A tryptophan on a helix, surrounded by acidic and hydrophobic side chains, was the most distinctive residue of this site on the target, a plasmid stabilization system protein.

Target sequence: MTGYDFHPEARFDLDEIWEFIRADNLDAADRMIAEILSRIRALVPFPGQGHRRPDLTSRPLRFILVREYLIAYAPDEKPLWVVAVMHGRRSPRVMAAILRSREGRA

The binder was an antibody Fv, with its heavy chain (HC) and light chain (LC) each numbered sequentially.

Starting design: VH: QVQLVQSGAEVKKPGASVKVSCKASGYSNEILGLHWVRQAPGQGLEWMGYIMPVLDDTKYNEKFKGKATMTSDTSASTAYMELSSLRSDDTAVYYCARFVRGGKTFAYWGQGTTVTVSS VL: DIVMTQSPSTLSASVGDRVTITCKASQSIDKKLAWYQQKPGKAPKLLISDATSLQSGVPSRFSGSGSGTEFTLTISSLQPDDFATYFCQQTIDFLLTFGQGTKLEIK

Computed backbone of the complex, before any changes:
Amino acid sequence: MTGYDFHPEARFDLDEIWEFIRADNLDAADRMIAEILSRIRALVPFPGQGHRRPDLTSRPLRFILVREYLIAYAPDEKPLWVVAVMHGRRSPRVMAAILRSREGRA
Amino acid sequence: QVQLVQSGAEVKKPGASVKVSCKASGYSNEILGLHWVRQAPGQGLEWMGYIMPVLDDTKYNEKFKGKATMTSDTSASTAYMELSSLRSDDTAVYYCARFVRGGKTFAYWGQGTTVTVSS
Amino acid sequence: DIVMTQSPSTLSASVGDRVTITCKASQSIDKKLAWYQQKPGKAPKLLISDATSLQSGVPSRFSGSGSGTEFTLTISSLQPDDFATYFCQQTIDFLLTFGQGTKLEIK
């Protein structure tokens, strides 16, 4: 038990990030995933670390940046609920649509 | 480039178990997502589930819960799928497969492992 | 579960023919559909993703169309290498499901 869990689509976000980076550098792909997961683990004892993005969602989500990837999570859920891991340069409209499509735990 | 190499064909009697391996190259010790798909003789494809060891996460198609057990050995970059209490209708080719970017589509497939269950 | 239904189950055709294979979903899957080709004794090969997007290295005679619940795979001029079984797969739900397959045979 890790104290956090993922929306099903957020698990596939990690797979997509890994595949994108691996095309150029396998070691970099592995390090990026490890860095993202390490940062998520660090949120568990201090879930308020992230910032809000009212331009993206009215849900009680917080956001943290790991390099160019934005992690959206619900700090008040137990276990801590990771909703999405998105490239930070995506337009706010696309990010908002992704978050809307991932309401609920499944 | 990603390659998935599976263990060889197996012939088993009803009631036995079998463990199919899938070794990935081009991956690190932390295999992200590896799926299992079965194909009975002359039949279509059935998704059995996936294992994502880095998340300590395994998801089974309800049809295969209790029949299939998916595990991994990240130090060997190898995933396993074990079938228990084999019956003749478990005779099939079992594939490991991995998504390509941009959705839940499989661009990387193992060569398949034929499991034959006969008395 | 989202049920994927292909038609026809078997299709006989000659080299040079235009052939069309249909896949229906039991509910809307938008354009989240993939097509695979499988030859005897080999693993499936991804041809098309997102209903219409050809994978790299797939001949341009293959095309896909459709959205919602009904999709087609078309081979504009059948070649000897195209005799195989074809499967569709929905990619919208994480409980992945495939069509039962369409076997394309030489006439």

All structures and binding effects described here were computed and would need confirmation by experiment.

## Variant 1: HC Y50M and Y108E

HC Y50M and Y108E replaced tyrosines in CDR-H2 and CDR-H3. Their contacts were unknown, because the starting design could not be placed reliably on the target. Checked in silico, the pair looked like a downgrade. The variant's placement was also uncertain, leaving no structural explanation.

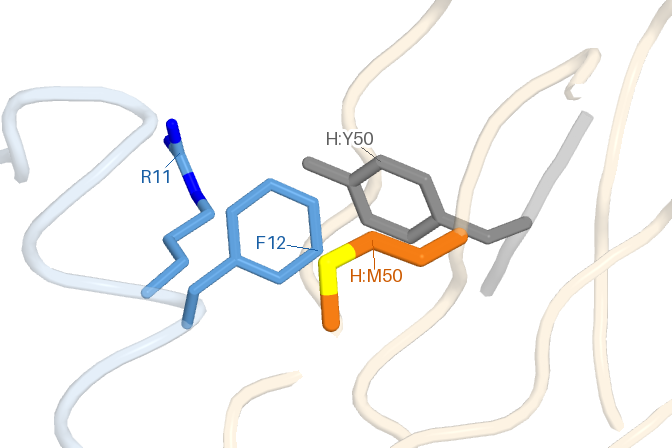
HC Y50M is shown with target R11 and F12, with the old side chain gray, the new one orange and target residues blue. Each close-up shows one of several predicted models, with close polar atoms joined by dashes; the text counts only contacts that most of the models share.

## Variant 2: HC L55Y and LC F94M

HC L55Y put an aromatic ring into CDR-H2, and LC F94M removed one from CDR-L3. Neither original residue had known partners. The prediction amounted to a loss for binding. No dependable pose emerged, and neither mutation could be singled out.

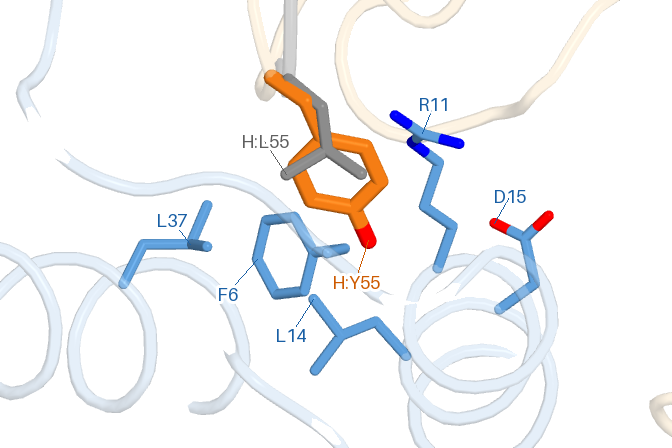
HC L55Y is shown with target F6, R11, L14, D15 and L37.

## Variant 3: HC L32H

HC L32H exchanged a CDR-H1 leucine, its contacts undefined, for a more polar ring. Against the running best, the variant was at a predicted disadvantage. The position may have preferred a hydrophobic side chain, but there was no trustworthy structure to confirm this.

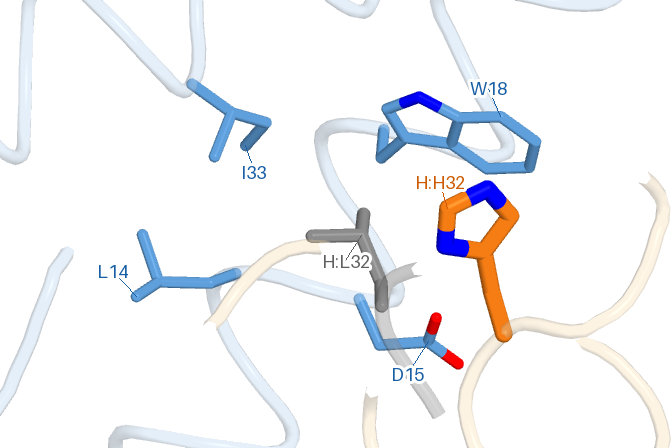
HC L32H is shown with target L14, D15, W18 and I33.

## Variant 4: HC G26Y and G33P

The binder was altered by HC G26Y and G33P, at two CDR-H1 glycines with no assigned contacts. Its predicted grip was thereby loosened. Both mutations restricted backbone freedom, but the binding geometry remained unresolved, as did the cause.

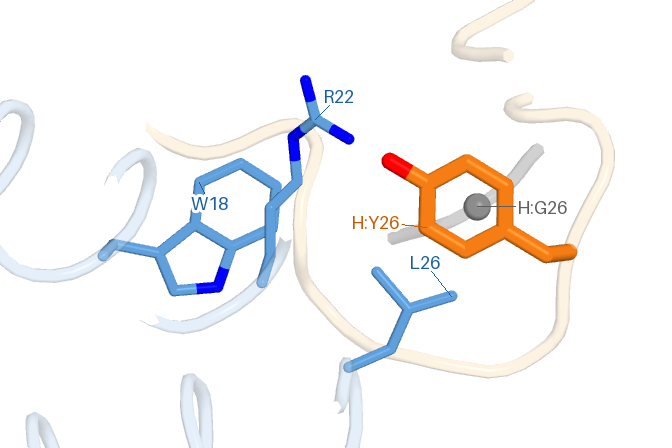
HC G26Y is shown with target W18, R22 and L26.

## Variant 5: HC L32I and D57Y

HC L32I moved a side-chain branch in CDR-H1, and HC D57Y replaced an acid in CDR-H2. Neither old residue had established partners. In silico, the pair looked like an upgrade, and it became the running best.

A defined pose appeared, with HC I32 against target W18 and I33, and HC Y57 against target R11. Isoleucine plausibly suited the hydrophobic patch, while tyrosine offered arginine a flat surface, although their contributions were not separated here.

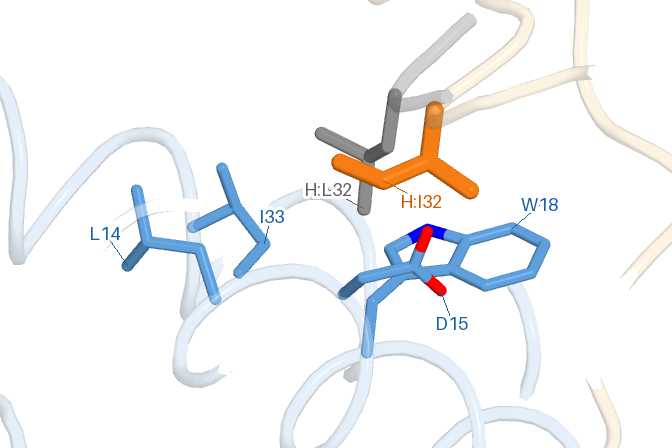
HC L32I is shown with target L14, D15, W18 and I33.

## Variant 6: HC Y27W and Y57E

HC Y27W enlarged a CDR-H1 ring that lay against target W18 and R22, while HC Y57E replaced the ring on target R11. Together they were a computed loss for binding.

HC W27 retained only target W18, and HC I32 lost target I33. HC E57 formed a salt bridge with target R11 but approached target D5. Lost packing or repulsion between these acids could have outweighed the new bridge.

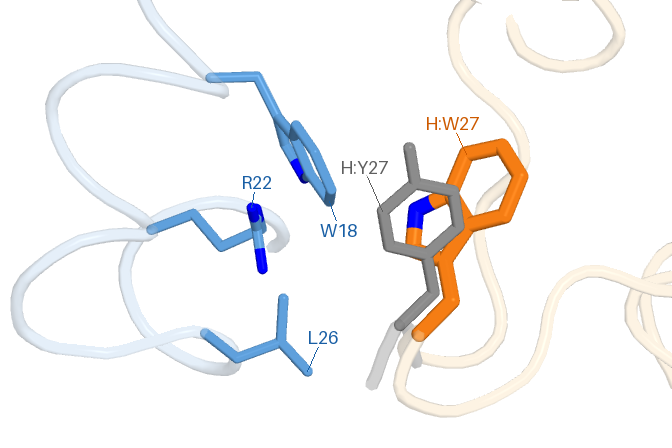
HC Y27W is shown with target W18, R22 and L26.

## Variant 7: HC N29H and E30I

In CDR-H1, HC N29H changed a residue with no lasting contact, and HC E30I removed an acid close to target D30. Against the running best, the predicted advantage went to the variant, and both mutations were carried forward.

HC H29 rested against target D30, whereas HC I30 found no consistent partner. Relief of charge repulsion and the added histidine contact were both plausible causes.

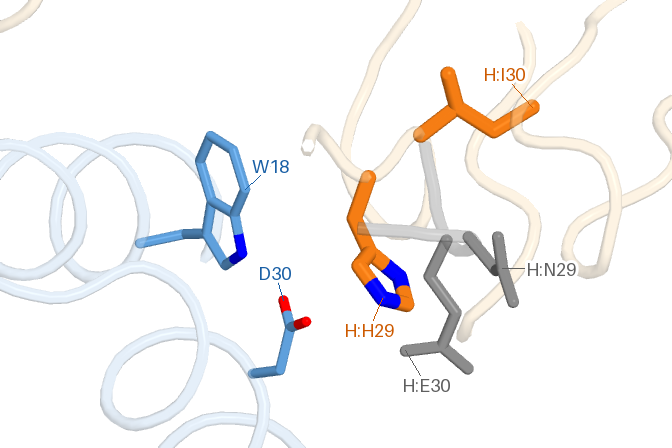
HC E30I and N29H are shown with target W18 and D30.

## Variant 8: HC Y57D

HC Y57D alone restored the original aspartate where tyrosine lay against target R11. The modelled grip was thereby loosened.

HC D57 still touched target R11 and added a salt bridge. Elsewhere, HC Y27 gained contact with target R22, and HC I32 lost target D15. The ring apparently served better than the charge pair, perhaps because exposed salt bridges must compete with water.

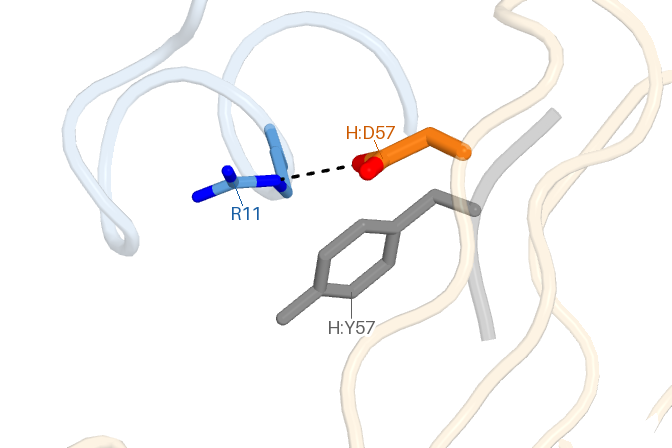
HC Y57D is shown with target R11.

## Variant 9: HC H29N and Y57D

HC H29N and Y57D reverted the residues touching target D30 and R11, respectively. Checked computationally, the combination looked like a large downgrade.

HC N29 only grazed target D30, and HC D57 again bridged to target R11. HC Y50 also reached that arginine, while LC F94 lost target F12. Since the setback exceeded that of HC Y57D alone, the histidine was probably contributing.

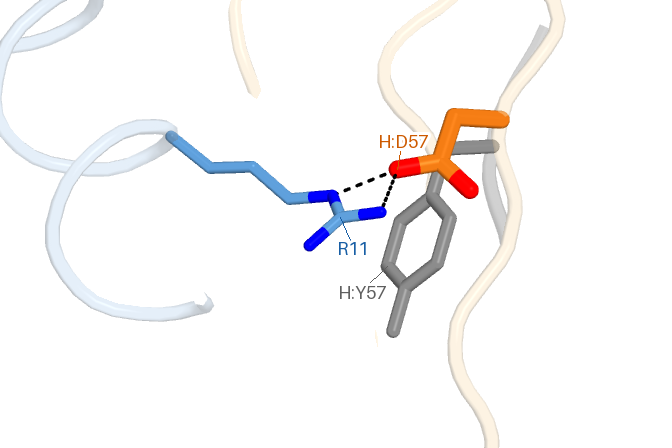
HC Y57D is shown beside target R11.

## Variant 10: HC L55I and Y57D

HC L55I reshaped a leucine nestled among target F6, R11, L14 and L37, and HC Y57D again removed the ring on target R11. The result was a large predicted loss for binding.

HC I55 no longer reached target L14. Target R11 paired with HC D57 and gained HC Y50 but lost HC M52. Comparison with HC Y57D alone suggested that isoleucine, branching nearer the backbone, fitted this patch less well than leucine.

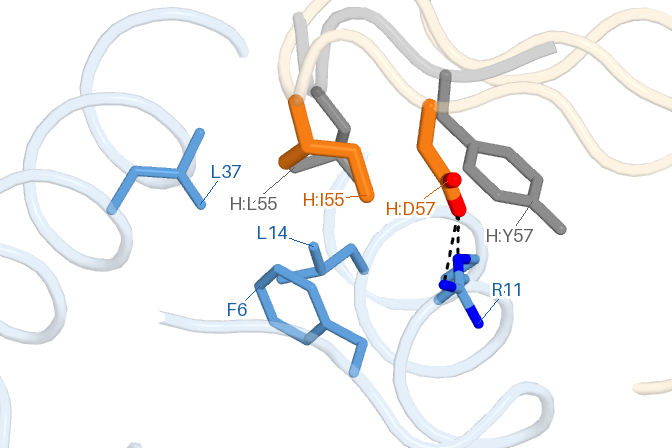
HC L55I and Y57D are shown with target F6, R11, L14 and L37.

## Variant 11: HC R98I and LC I92Y

HC R98I removed a CDR-H3 arginine that lay against target W18 and formed a salt bridge with target E19. LC I92Y enlarged a CDR-L3 residue that brushed target E9. The predicted advantage went to the running best by a wide margin.

The variant could no longer be placed reliably. Losing the arginine was a plausible cause, but the paired mutations left this open.

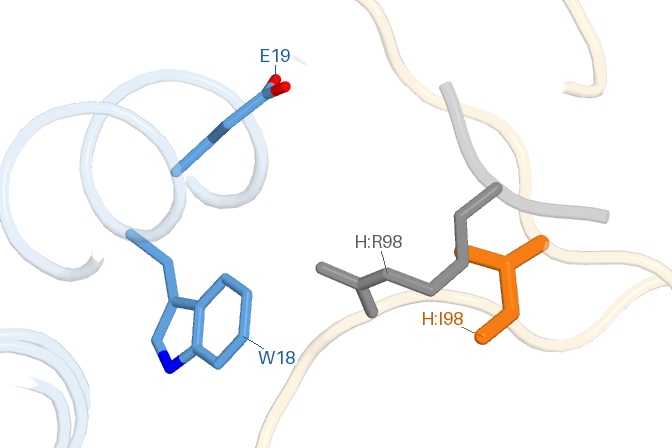
HC R98I is shown with target W18 and E19.

## Variant 12: HC G33L

HC G33L added a side chain where a CDR-H1 glycine scarcely reached target D15. The predicted grip was greatly tightened, and this variant became the running best.

HC L33 pressed against target F12 and D15, probably filling vacant space along the helix. HC Y27 gained packing and a hydrogen bond with target R22, and HC H29 reached target L26. These gains apparently outweighed the contacts lost between HC V54 and target I33, and between HC L55 and target L14.

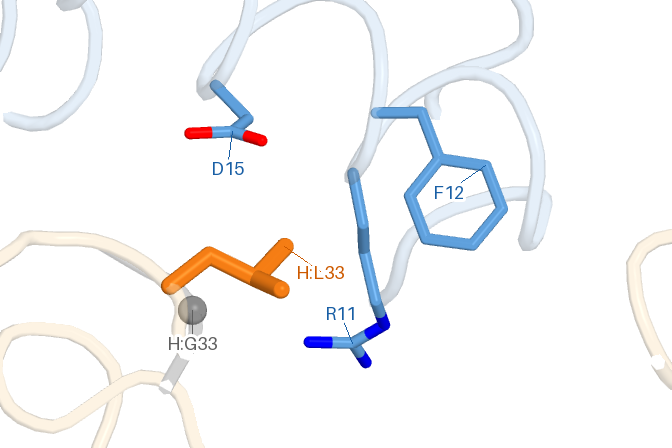
HC G33L is shown with target R11, F12 and D15.

## Variant 13: HC L33E

HC L33E substituted an acid for the leucine against target F12 and D15. In silico, it looked like a severe downgrade. No reliable pose remained. A likely reason was the cost of burying a carboxylate between an aromatic ring and another acid, so bulk alone seemed insufficient.

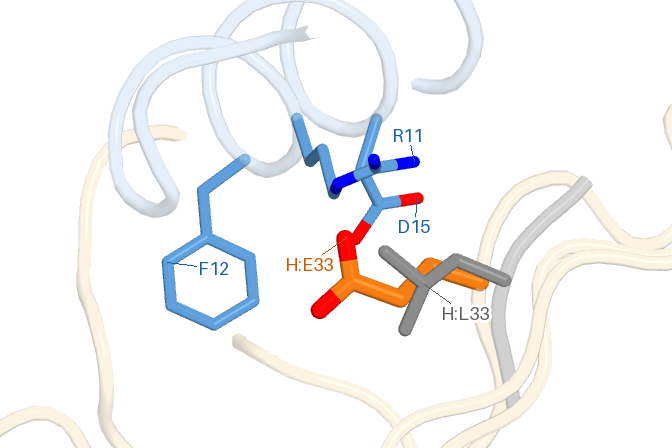
HC L33E, laid onto the earlier design's pose, is shown with target R11, F12 and D15.

## Variant 14: HC Y50S and Y57W

HC Y50S removed a ring touching target R11 and F12, while HC Y57W enlarged the other ring on target R11. The computed effect was a heavy loss for binding.

HC W57 stayed against the arginine, but HC S50 had no stable partner. CDR-H1 contacts also shifted, and HC Y27 lost its hydrogen bond to target R22. Serine was probably too short to replace tyrosine, though a penalty from tryptophan could not be excluded.

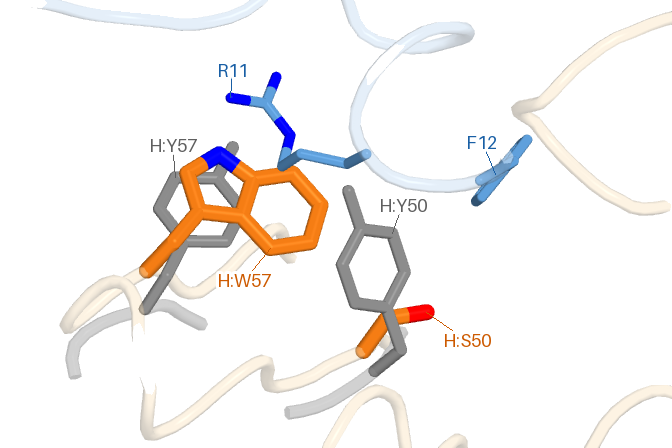
HC Y57W and Y50S are shown with target R11 and F12.

## Variant 15: HC R98L

HC R98L changed only the arginine, which by then bridged to target D15 and E19 and leaned on target W18. The predicted comparison strongly favored the running best.

HC L98 made no persistent contact. HC I30 reached target D30, but HC Y27 and H29 lost their hydrogen bonds to target R22 and D27. Arginine's reach and charge therefore seemed important, consistent with the variant containing HC R98I.

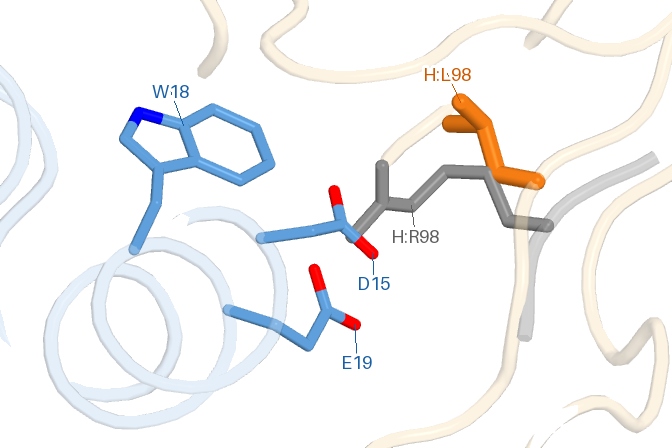
HC R98L is shown with target D15, W18 and E19.

## Variant 16: HC R101Y

The binder was altered by HC R101Y, at a CDR-H3 arginine resting on target F20. Its predicted grip stayed about the same, and the mutation was not retained.

HC Y101 touched target E16 and F20. HC Y27 gained target W18, while HC H29 lost its hydrogen bond to target D27. Either side chain could apparently cover the phenylalanine, with little need for charge.

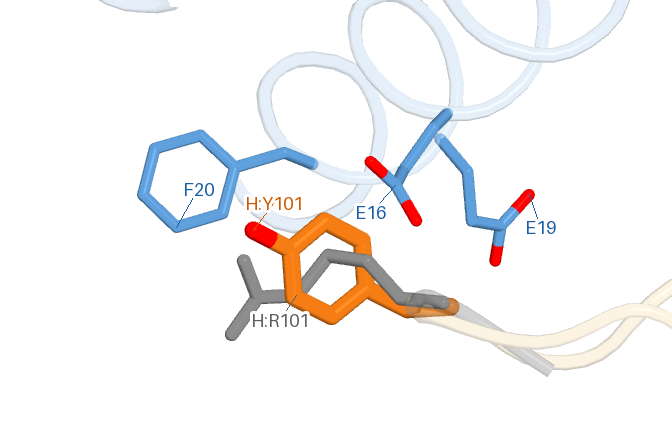
HC R101Y is shown with target E16, E19 and F20.

## Variant 17: HC Y27P and I30L

HC Y27P replaced a tyrosine that hydrogen-bonded to target R22 and lay against it and target L26. HC I30L changed a residue just brushing target W18. Checked in silico, the pair looked like a downgrade.

HC P27 only skimmed target L26. HC L30 met target D30, and HC H29 lost its bond to target D27. The missing tyrosine contacts offered a likely explanation, although neither mutation was tested alone.

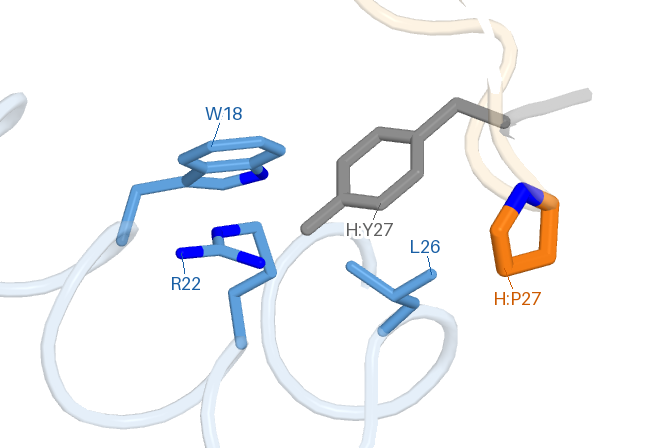
HC Y27P is shown with target W18, R22 and L26.

## Variant 18: HC H35Y and L55D

HC H35Y enlarged a CDR-H1 residue touching target F12, and HC L55D replaced the leucine against target F6 and L37. The prediction was a major loss for binding.

HC Y35 kept its partner, but HC D55 traded hydrophobic packing for a salt bridge with target R11. CDR-H1 contacts rearranged too, with HC Y27 and H29 leaving target L26. Uncovering the hydrophobic patch was probably costly, though the bulkier HC Y35 may have contributed.

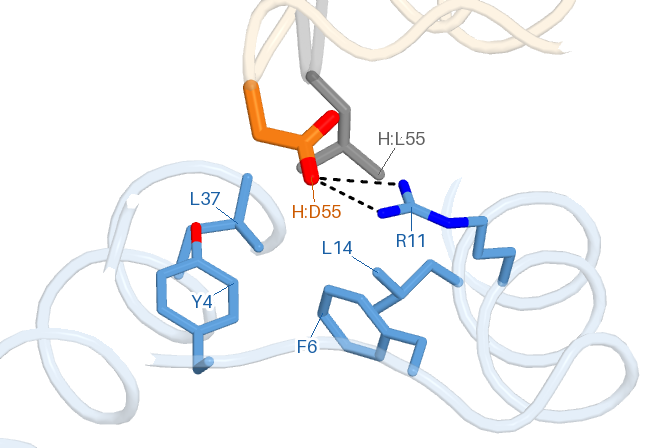
HC L55D is shown with target Y4, F6, R11, L14 and L37.

## What the predictions favored

The best design overall was variant 12, which carried HC N29H, E30I, L32I, G33L and D57Y with an unchanged LC. It was predicted to bind far better than the starting design, with a confidently modelled interface.

Final design: VH: QVQLVQSGAEVKKPGASVKVSCKASGYSHIIILLHWVRQAPGQGLEWMGYIMPVLDYTKYNEKFKGKATMTSDTSASTAYMELSSLRSDDTAVYYCARFVRGGKTFAYWGQGTTVTVSS VL: DIVMTQSPSTLSASVGDRVTITCKASQSIDKKLAWYQQKPGKAPKLLISDATSLQSGVPSRFSGSGSGTEFTLTISSLQPDDFATYFCQQTIDFLLTFGQGTKLEIK

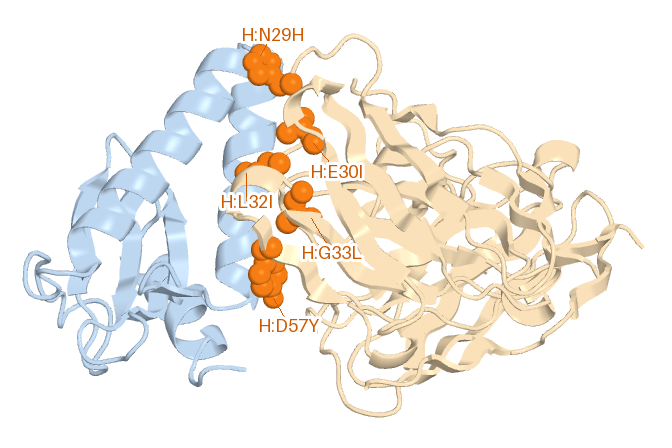
The final complex is shown with the target pale blue, the binder pale orange and side chains that differ from the start as orange spheres.

Along the target helix bearing F12, D15, W18 and E19, the predictions favored aliphatic side chains at HC 32 and 33 and arginine at HC 98 to pair with the acids. Around target R11, they favored tyrosine at HC 57 and, less certainly, at HC 50, with leucine at HC 55 covering target F6 and L37.

Near target R22, L26 and D30, the preferred combination was tyrosine at HC 27, histidine at HC 29 and an uncharged residue at HC 30. HC H35, F99 and K104 and LC F94 completed the modelled enclosure of target F12, though their individual importance was not established. HC 101 accepted either arginine or tyrosine.

The predictions argued against an acid at HC 33 or 57 and, from paired mutations, at HC 30 or 55. They also disfavored a shorter, neutral side chain at HC 98. On this target, they favored keeping the salt bridges of HC R98, but never rewarded giving up a well-fitted leucine or tyrosine to make a new one.